Tuning a minibinder against a DUF424 protein

The target is a DUF424 domain-containing protein from Candidatus Woesearchaeota: MIVKTHISNDNKLILAICDNGLIGNKYEEGEKQLDLASSFYNGKKMEEEAVIELIEKAHIINAVGKDSVDCCLKAGVVDKNNIGRIKGIPYAYMVGF

The starting binder has 92 residues: MNIQKILKEFKYYMKKGDLEKLEELIDKLKSEEDQKYKFILKIAIYLQQISRKKLAKEYEKGIKKFGEKKAEKILNKFNLAIEMHFPGLKNQ

Backbone model:
Amino acid sequence: MIVKTHISNDNKLILAICDNGLIGNKYEEGEKQLDLASSFYNGKKMEEEAVIELIEKAHIINAVGKDSVDCCLKAGVVDKNNIGRIKGIPYAYMVGF
Amino acid sequence: MNIQKILKEFKYYMKKGDLEKLEELIDKLKSEEDQKYKFILKIAIYLQQISRKKLAKEYEKGIKKFGEKKAEKILNKFNLAIEMHFPGLKNQ
């Protein structure tokens, strides 16, 4: 998985997580738009265990692809009913308040 | 109204993906003091839906209601996700 960390102005951890094969692609379907060519996703390759550890610390998570979404499910930050799809690609979003 | 209880319930139903419950919670935010929270929660929903159109409309409503500087401050933790994921949305 490719993971980019971002720090908000109030020092909250924001994660962009994407499957390796999806990086650089753009998808549109109806009202949905997903731009994986964005620098928001331009991170480093990380293994699942390290990704799950980061997820547990994150305040906001954007995850795209089966492997990335499965990490969010394993970490318990999203349920399967909160998984959306665009062009058949699963994605998940988690936010803390 | 207890805003902290509403935010806790909102986080719960965001995790569940229950849009009807999320909209019910947002409808409880009637006071002027609550309007910044209503703005935040709608932005969170539209980010989850990855909907540029709804996000742009809600952002414009927030600018009209609060002014540009205050709206940016209210959205602080979401601004990176909006700007990087939906480039050009704030410049329309």
């Amino acid at each position: 998985m490719i993971v980019k960390t971002h720090i908000s102005n109030d020092n909250k951890l924001i994660l962009a997580i994407c499957d390796n094969g999806l990086i650089g692609n753009k998808y549109e379907e109806g009202e949905k738009q997903l731009d994986l060519a964005s620098s928001f996703y331009n991170g480093k390759k990380m293994e699942e265990e390290a990704v799950i550890e980061l997820i547990e610390k994150a305040h906001i998570i954007n995850a795209v692809g089966k492997d990335s979404v499965d990490c969010c499910l394993k970490a318990g930050v999203v349920d399967k009913n909160n998984i959306g799809r665009i062009k058949g690609i699963p994605y998940a979003y988690m936010v803390g308040f | 109204m207890n805003i902290q209880k509403i935010l806790k319930e909102f986080k719960y139903y965001m995790k569940k993906g229950d849009l009807e419950k999320l909209e019910e919670l947002i409808d409880k935010l009637k006071s002027e003091e609550d309007q910044k929270y209503k703005f935040i929660l709608k932005i969170a929903i539209y980010l989850q839906q990855i909907s540029r159109k709804k996000l742009a409309k809600e952002y414009e409503k927030g600018i009209k209601k609060f002014g540009e500087k205050k709206a940016e401050k209210i959205l602080n933790k979401f601004n990176l996700a909006i700007e990087m994921h939906f480039p050009g949305l704030k410049n329309q």

The site spans several target strands and nearby loops and helices, mixing aromatic residues (Phe40, Tyr91, Tyr93, Phe97) with acidic ones (Glu31, Asp79). All structures and outcomes here are computed rather than measured, and real binding may differ. Each mutant is made from, and compared with, the best binder so far, called the parent.

1. How is binding affected by p.Phe10Ile? Hardly at all, in the prediction. Isoleucine rests against target Phe97 as phenylalanine does, suggesting that this contact needs no aromatic ring. Binder Met14 also reaches that residue, while binder Gln48 and Phe86 lose contacts. The parent stays.

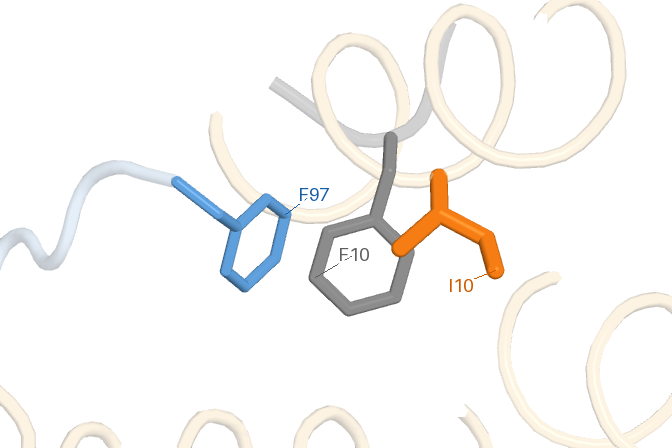
The p.Phe10Ile site, with the old side chain in gray, the new one in orange and target Phe97 in blue. The close-ups each come from a single predicted structure, whose polar contacts are dashed; the discussion ignores those that don't recur across predictions.

2. Consider p.Phe86Tyr. Does it raise, lower or preserve binding? It raises predicted binding. This loop residue still lies against target Gln33 and now hydrogen-bonds to its backbone, so the added hydroxyl probably helps anchor the ring. Binder Leu7 also meets target Phe97. This mutant becomes the parent.

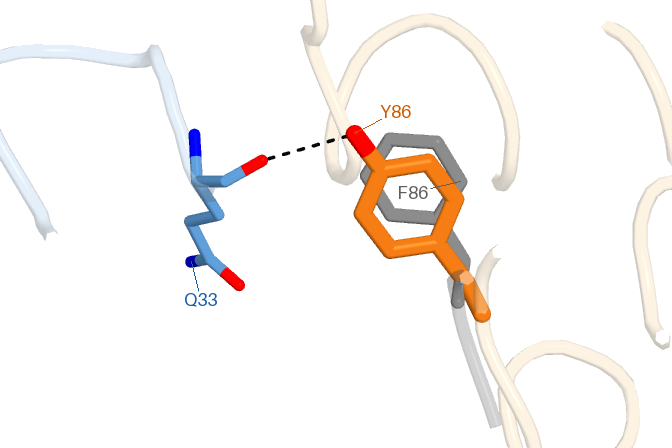
The p.Phe86Tyr site beside target Gln33.

3. How does binding shift, if at all, with p.Leu47Met + p.Phe78Leu? It is predicted to shift downward. Methionine keeps leucine's contact with target Tyr93, and the new Leu78 sits against target Ile60 and Val95, where phenylalanine only grazes the surface. However, binder Leu7, Ile50 and Asn79 lose contacts. Neither mutation can be blamed alone, and both are dropped.

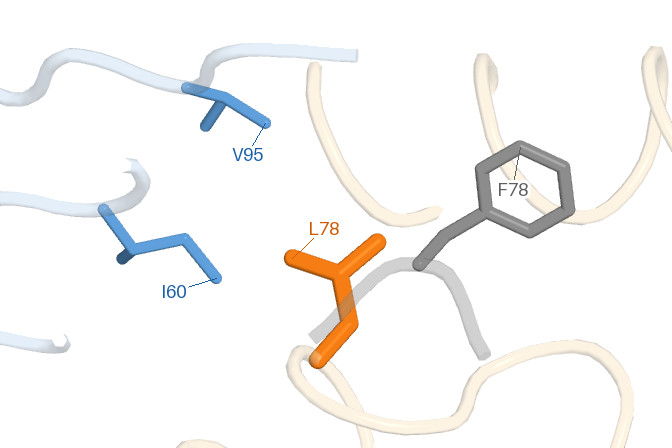
The p.Phe78Leu site with target Ile60 and Val95, the old binder overlaid on the new pose.

4. Briefly, what does p.Lys54Glu do to binding? It impairs it, as modelled. Lysine in binder helix 4 forms a salt bridge with target Glu31. Glutamate puts two negative charges close together, probably turning attraction into repulsion. Lysine stays.

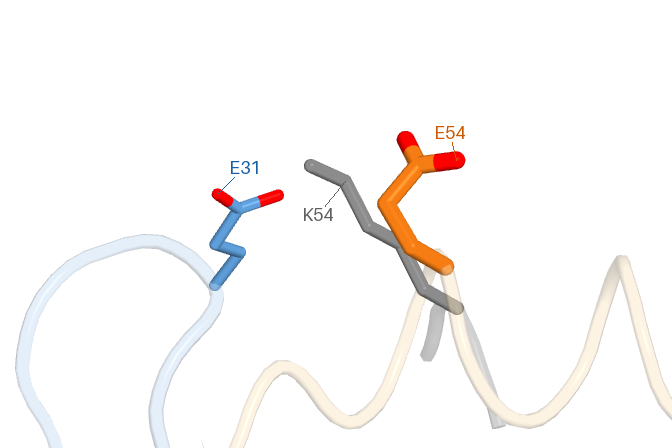
The p.Lys54Glu site beside target Glu31.

5. How is binding affected by p.Met84Glu? Positively, in the prediction. Methionine in this loop touches target His6 and Phe40, whereas glutamate touches only Phe40, and binder Asn79 gains contact with target His59. No salt bridge appears, and the contacts do not readily explain the gain. The mutation is carried forward.

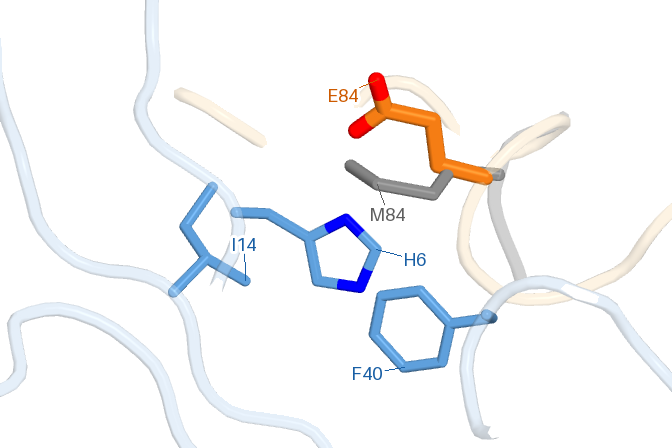
The p.Met84Glu site with target His6, Ile14 and Phe40.

6. Does p.Ile50Arg raise, lower or preserve binding? It sharply lowers predicted binding. Isoleucine nestles among target Lys32, Ile86 and Tyr91, with a backbone-to-backbone hydrogen bond to target Gln33. Arginine adds hydrogen bonds to target Tyr41 and Asn62 but loses that backbone link. Accommodating the long, charged side chain may displace the loop. The parent stands.

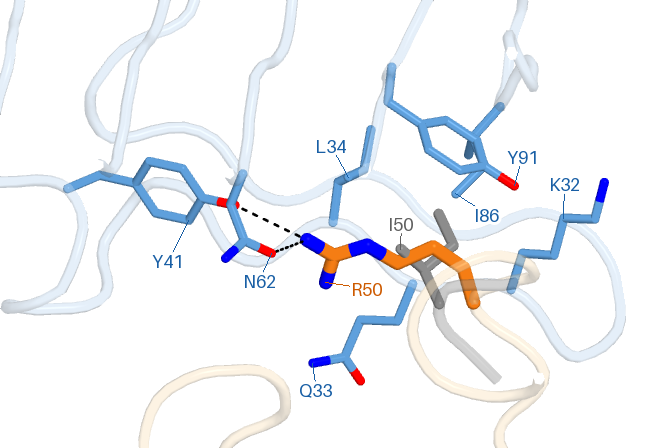
The p.Ile50Arg site with target Lys32, Gln33, Leu34, Tyr41, Asn62, Ile86 and Tyr91.

7. Which way, if any, does binding shift with p.Lys15Glu + p.Gln49Met? Far downward, as computed. Binder Lys15 hydrogen-bonds to the backbone of target Gly76 and lies along target Val77 and Val78. Glutamate, which cannot normally donate a side-chain hydrogen bond, keeps only the backbone link to target Asp79. Binder position 49 barely reaches the target either way. Losing lysine is the likelier cause, though it is not tested alone. Neither mutation is kept.

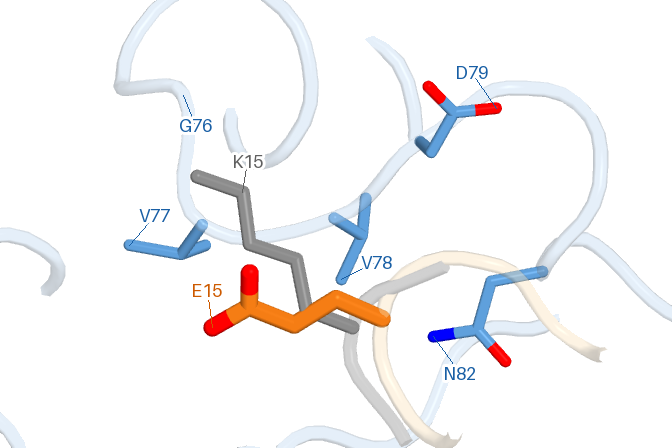
The p.Lys15Glu site with target Gly76, Val77, Val78, Asp79 and Asn82.

8. What about p.Lys16Arg and binding? No real effect is predicted. Arginine loses lysine's packing against target Asp79 but keeps the salt bridge, suggesting that either positive side chain serves. The parent is unchanged.

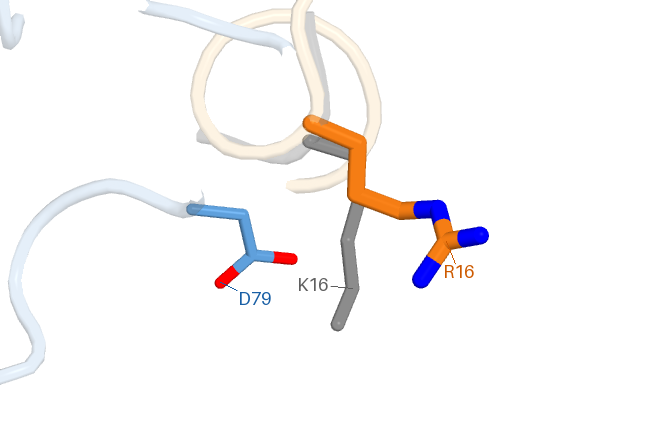
The p.Lys16Arg site beside target Asp79.

9. How is binding affected by p.Ile50Val? Negatively, in the model. Valine, one carbon smaller, keeps the backbone bond to target Gln33 and the contacts with target Lys32 and Tyr91. It no longer reaches target Ile86, though that loss alone need not explain the decline. The mutant is set aside.

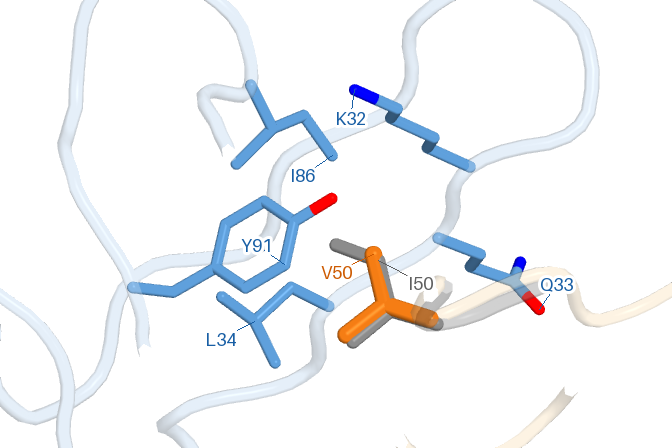
The p.Ile50Val site with target Lys32, Gln33, Leu34, Ile86 and Tyr91.

10. Consider p.Ala81Met + p.His85Gln. Does binding rise, fall or hold? It is predicted to rise. Alanine has no steady partner, whereas methionine reaches target His6, Ile14 and Phe40. Glutamine keeps histidine's contact with target Phe40. A flexible hydrophobic side chain covering this largely nonpolar patch is a plausible reason, but the gain belongs to the pair. Both join the parent.

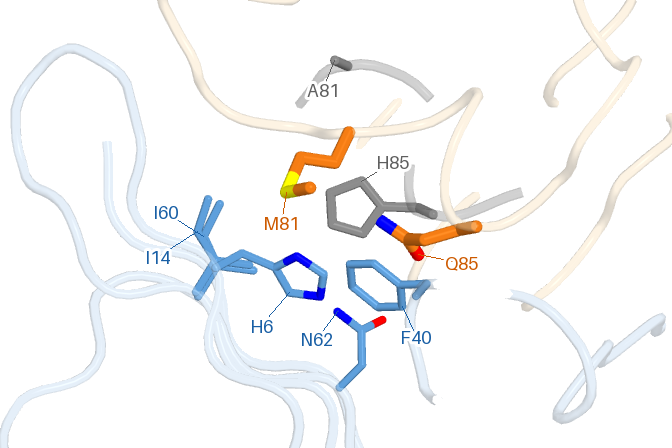
The p.Ala81Met + p.His85Gln sites with target His6, Ile14, Phe40, Ile60 and Asn62.

11. Does binding shift with p.Gln49Asp + p.Asn79Gln? It shifts downward in the prediction. Binder position 49 still only brushes target Lys32 and Tyr91, and position 79 still meets target Ser8 and Ile14. These contacts leave the decline unexplained, and the pair is dropped.

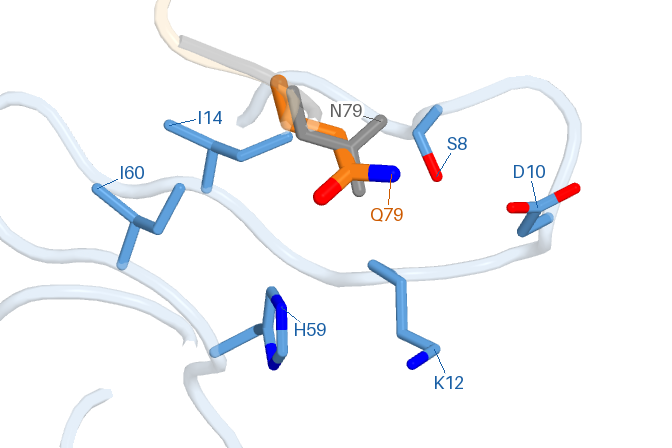
The p.Asn79Gln site with target Ser8, Asp10, Lys12, Ile14, His59 and Ile60.

12. In short, what does p.Phe10Leu do? It impairs predicted binding. Leucine touches target Phe97, as phenylalanine does and as isoleucine does without penalty in the first mutant. The contacts do not account for the difference, which may reflect side-chain shape or the changed parent. Phenylalanine remains.

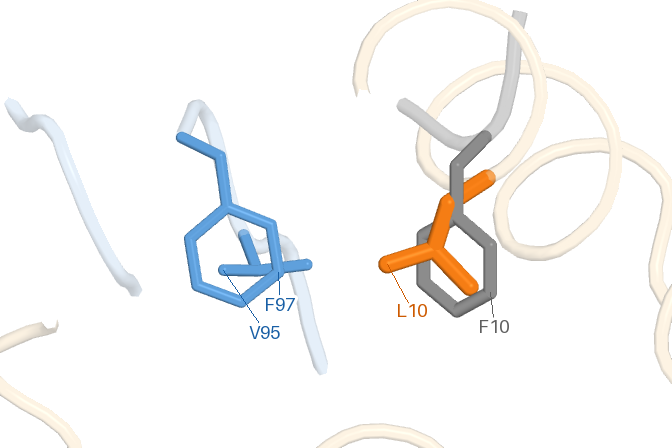
The p.Phe10Leu site with target Val95 and Phe97.

13. How is binding affected by p.Ile50Ala? Positively, as modelled. Alanine gives up target Lys32 and Ile86 but retains target Leu34, Tyr91 and the backbone bond to Gln33. The backbones of binder Gln48 and Gln49 now hydrogen-bond to target Tyr91. A methyl side chain may let this stretch settle closer. Valine gains no such bonds in an earlier parent, so shrinking is not steadily beneficial. This mutant becomes the parent.

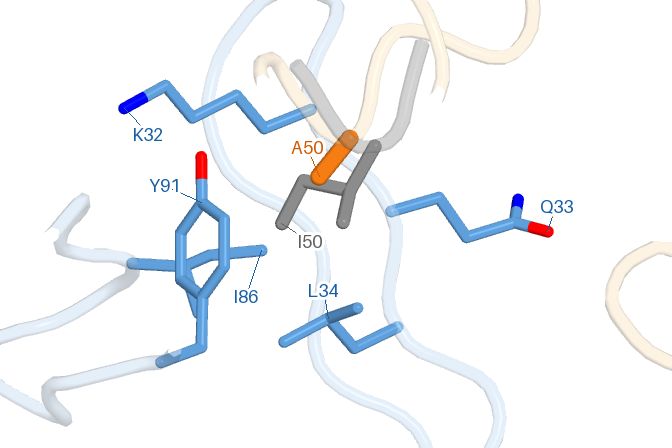
The p.Ile50Ala site with target Lys32, Gln33, Leu34, Ile86 and Tyr91.

14. Does p.Asn79Asp raise, lower or preserve binding? It roughly preserves predicted binding. Aspartate stays against target Ile14 but loses asparagine's hydrogen bond to target Asp10. New contacts elsewhere, with target Gly96 and Phe97, may compensate. The parent keeps asparagine.

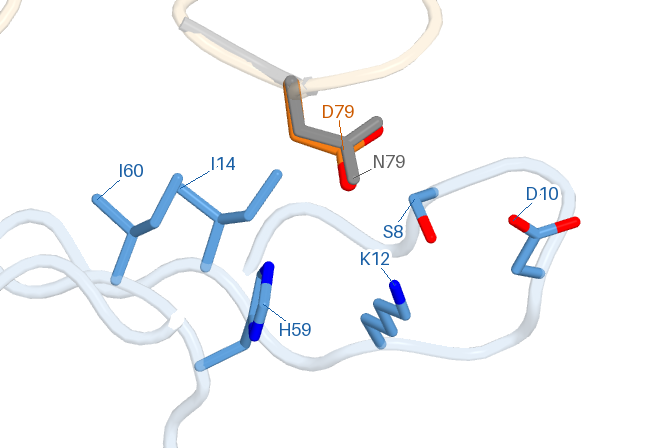
The p.Asn79Asp site with target Ser8, Asp10, Lys12, Ile14, His59 and Ile60.

15. How does binding shift, if at all, with p.Gln48Glu? Downward, as computed. Both side chains lie against target Tyr93, but glutamate lacks the amide donor, which probably explains the lost hydrogen bond to the backbone of target Asn82. Its own backbone bond to target Tyr91 also disappears, as does the one between binder Lys15 and target Asp79. Glutamine stays.

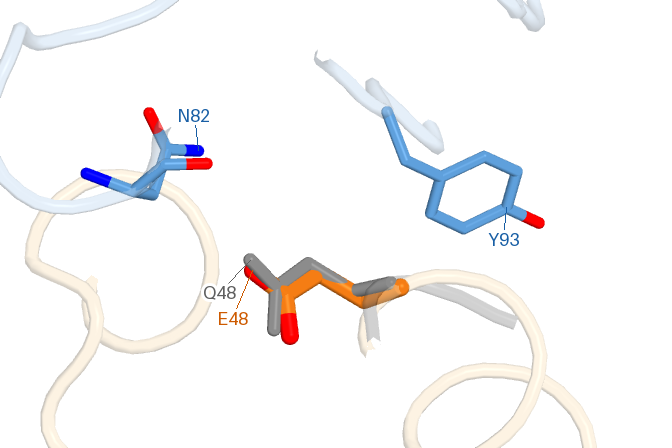
The p.Gln48Glu site with target Asn82 and Tyr93.

16. What about p.Met14Val + p.Asn79His and binding? Little effect is predicted. Valine keeps methionine's contacts with target Asn82, Tyr93 and Val95. Histidine keeps asparagine's with target Asp10 and Ile14 and adds target Ser8, Lys12 and His59. Losses at binder Gln48 and Met81 may offset these additions. Neither mutation is adopted.

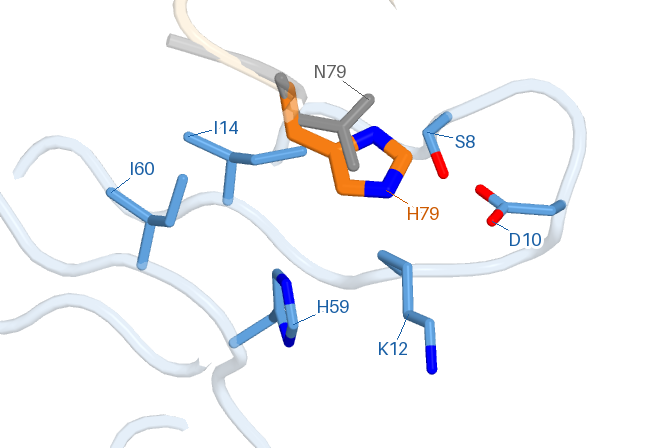
The p.Asn79His site with target Ser8, Asp10, Lys12, Ile14, His59 and Ile60.

17. How is binding affected by p.Met81Pro? Very negatively, in the prediction. Methionine spans target His6, Ile14 and Phe40, while proline only skims Ile14. Binder Gln48 also loses its bond to target Tyr91. Proline probably both uncovers the patch and constrains the loop's backbone. Methionine is retained.

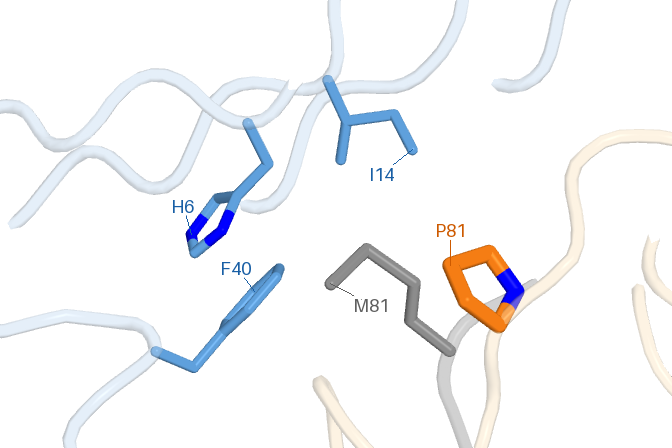
The p.Met81Pro site with target His6, Ile14 and Phe40.

18. Consider p.Lys11Arg. Does it raise, lower or preserve binding? It is expected to preserve it. Lysine scarcely meets the target, whereas arginine lies against target Gly96 and Phe97 and hydrogen-bonds to the latter's backbone. The cost of ordering and desolvating arginine may cancel the benefit. The parent stays.

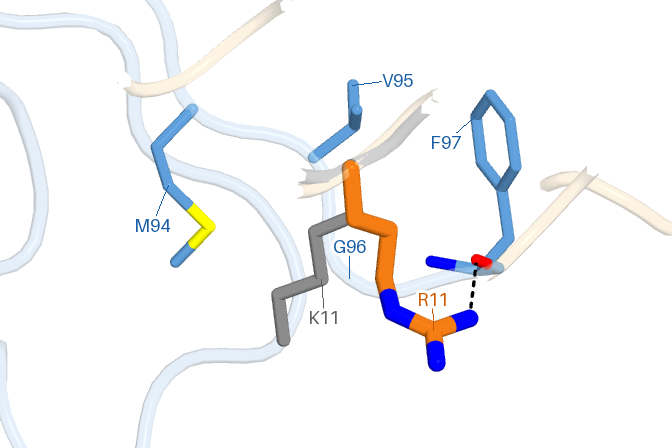
The p.Lys11Arg site with target Met94, Val95, Gly96 and Phe97.

The best design is mutant 13, which carries p.Ile50Ala + p.Ala81Met + p.Met84Glu + p.His85Gln + p.Phe86Tyr. It is predicted to bind far better than the starting binder, and its interface is modelled with confidence.

Its sequence is: MNIQKILKEFKYYMKKGDLEKLEELIDKLKSEEDQKYKFILKIAIYLQQASRKKLAKEYEKGIKKFGEKKAEKILNKFNLMIEEQYPGLKNQ

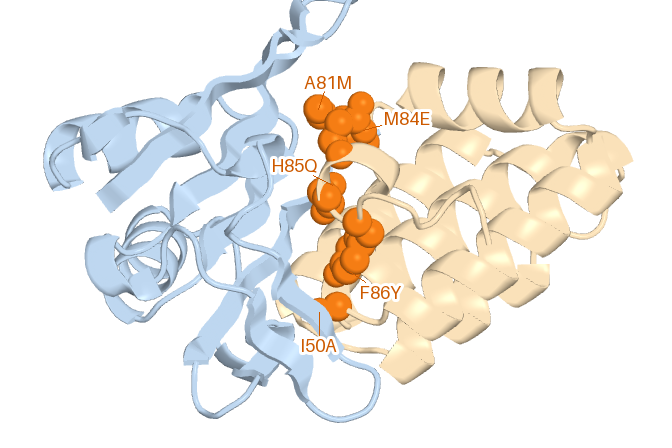
The whole final complex, with the target in pale blue, the binder in pale orange and side chains that differ from the start as orange spheres.

What does this target want from a binder? Near target Gln33 and Tyr91, the predictions favor backbone hydrogen bonds, with alanine at binder position 50 and glutamine at 48. They favor tyrosine at binder position 86, whose hydroxyl can reach the target backbone, and a long hydrophobic side chain at 81 over target His6, Ile14 and Phe40, accompanied by binder Glu84 and Gln85. Nonpolar binder residues, including Phe10, Met14 and Leu47, cover target Tyr93, Val95 and Phe97. Positive side chains suit binder positions 54 and 16, opposite target Glu31 and Asp79, and probably position 15 too.

In the binder, the predictions disfavor glutamate at 48, 54 and probably 15, arginine or valine at 50, leucine at 10 and proline at 81. Extra contacts at binder positions 11 and 79 bring no clear predicted gain, so added reach appears to matter less than preserving the backbone bonds, charge pairs and hydrophobic cover.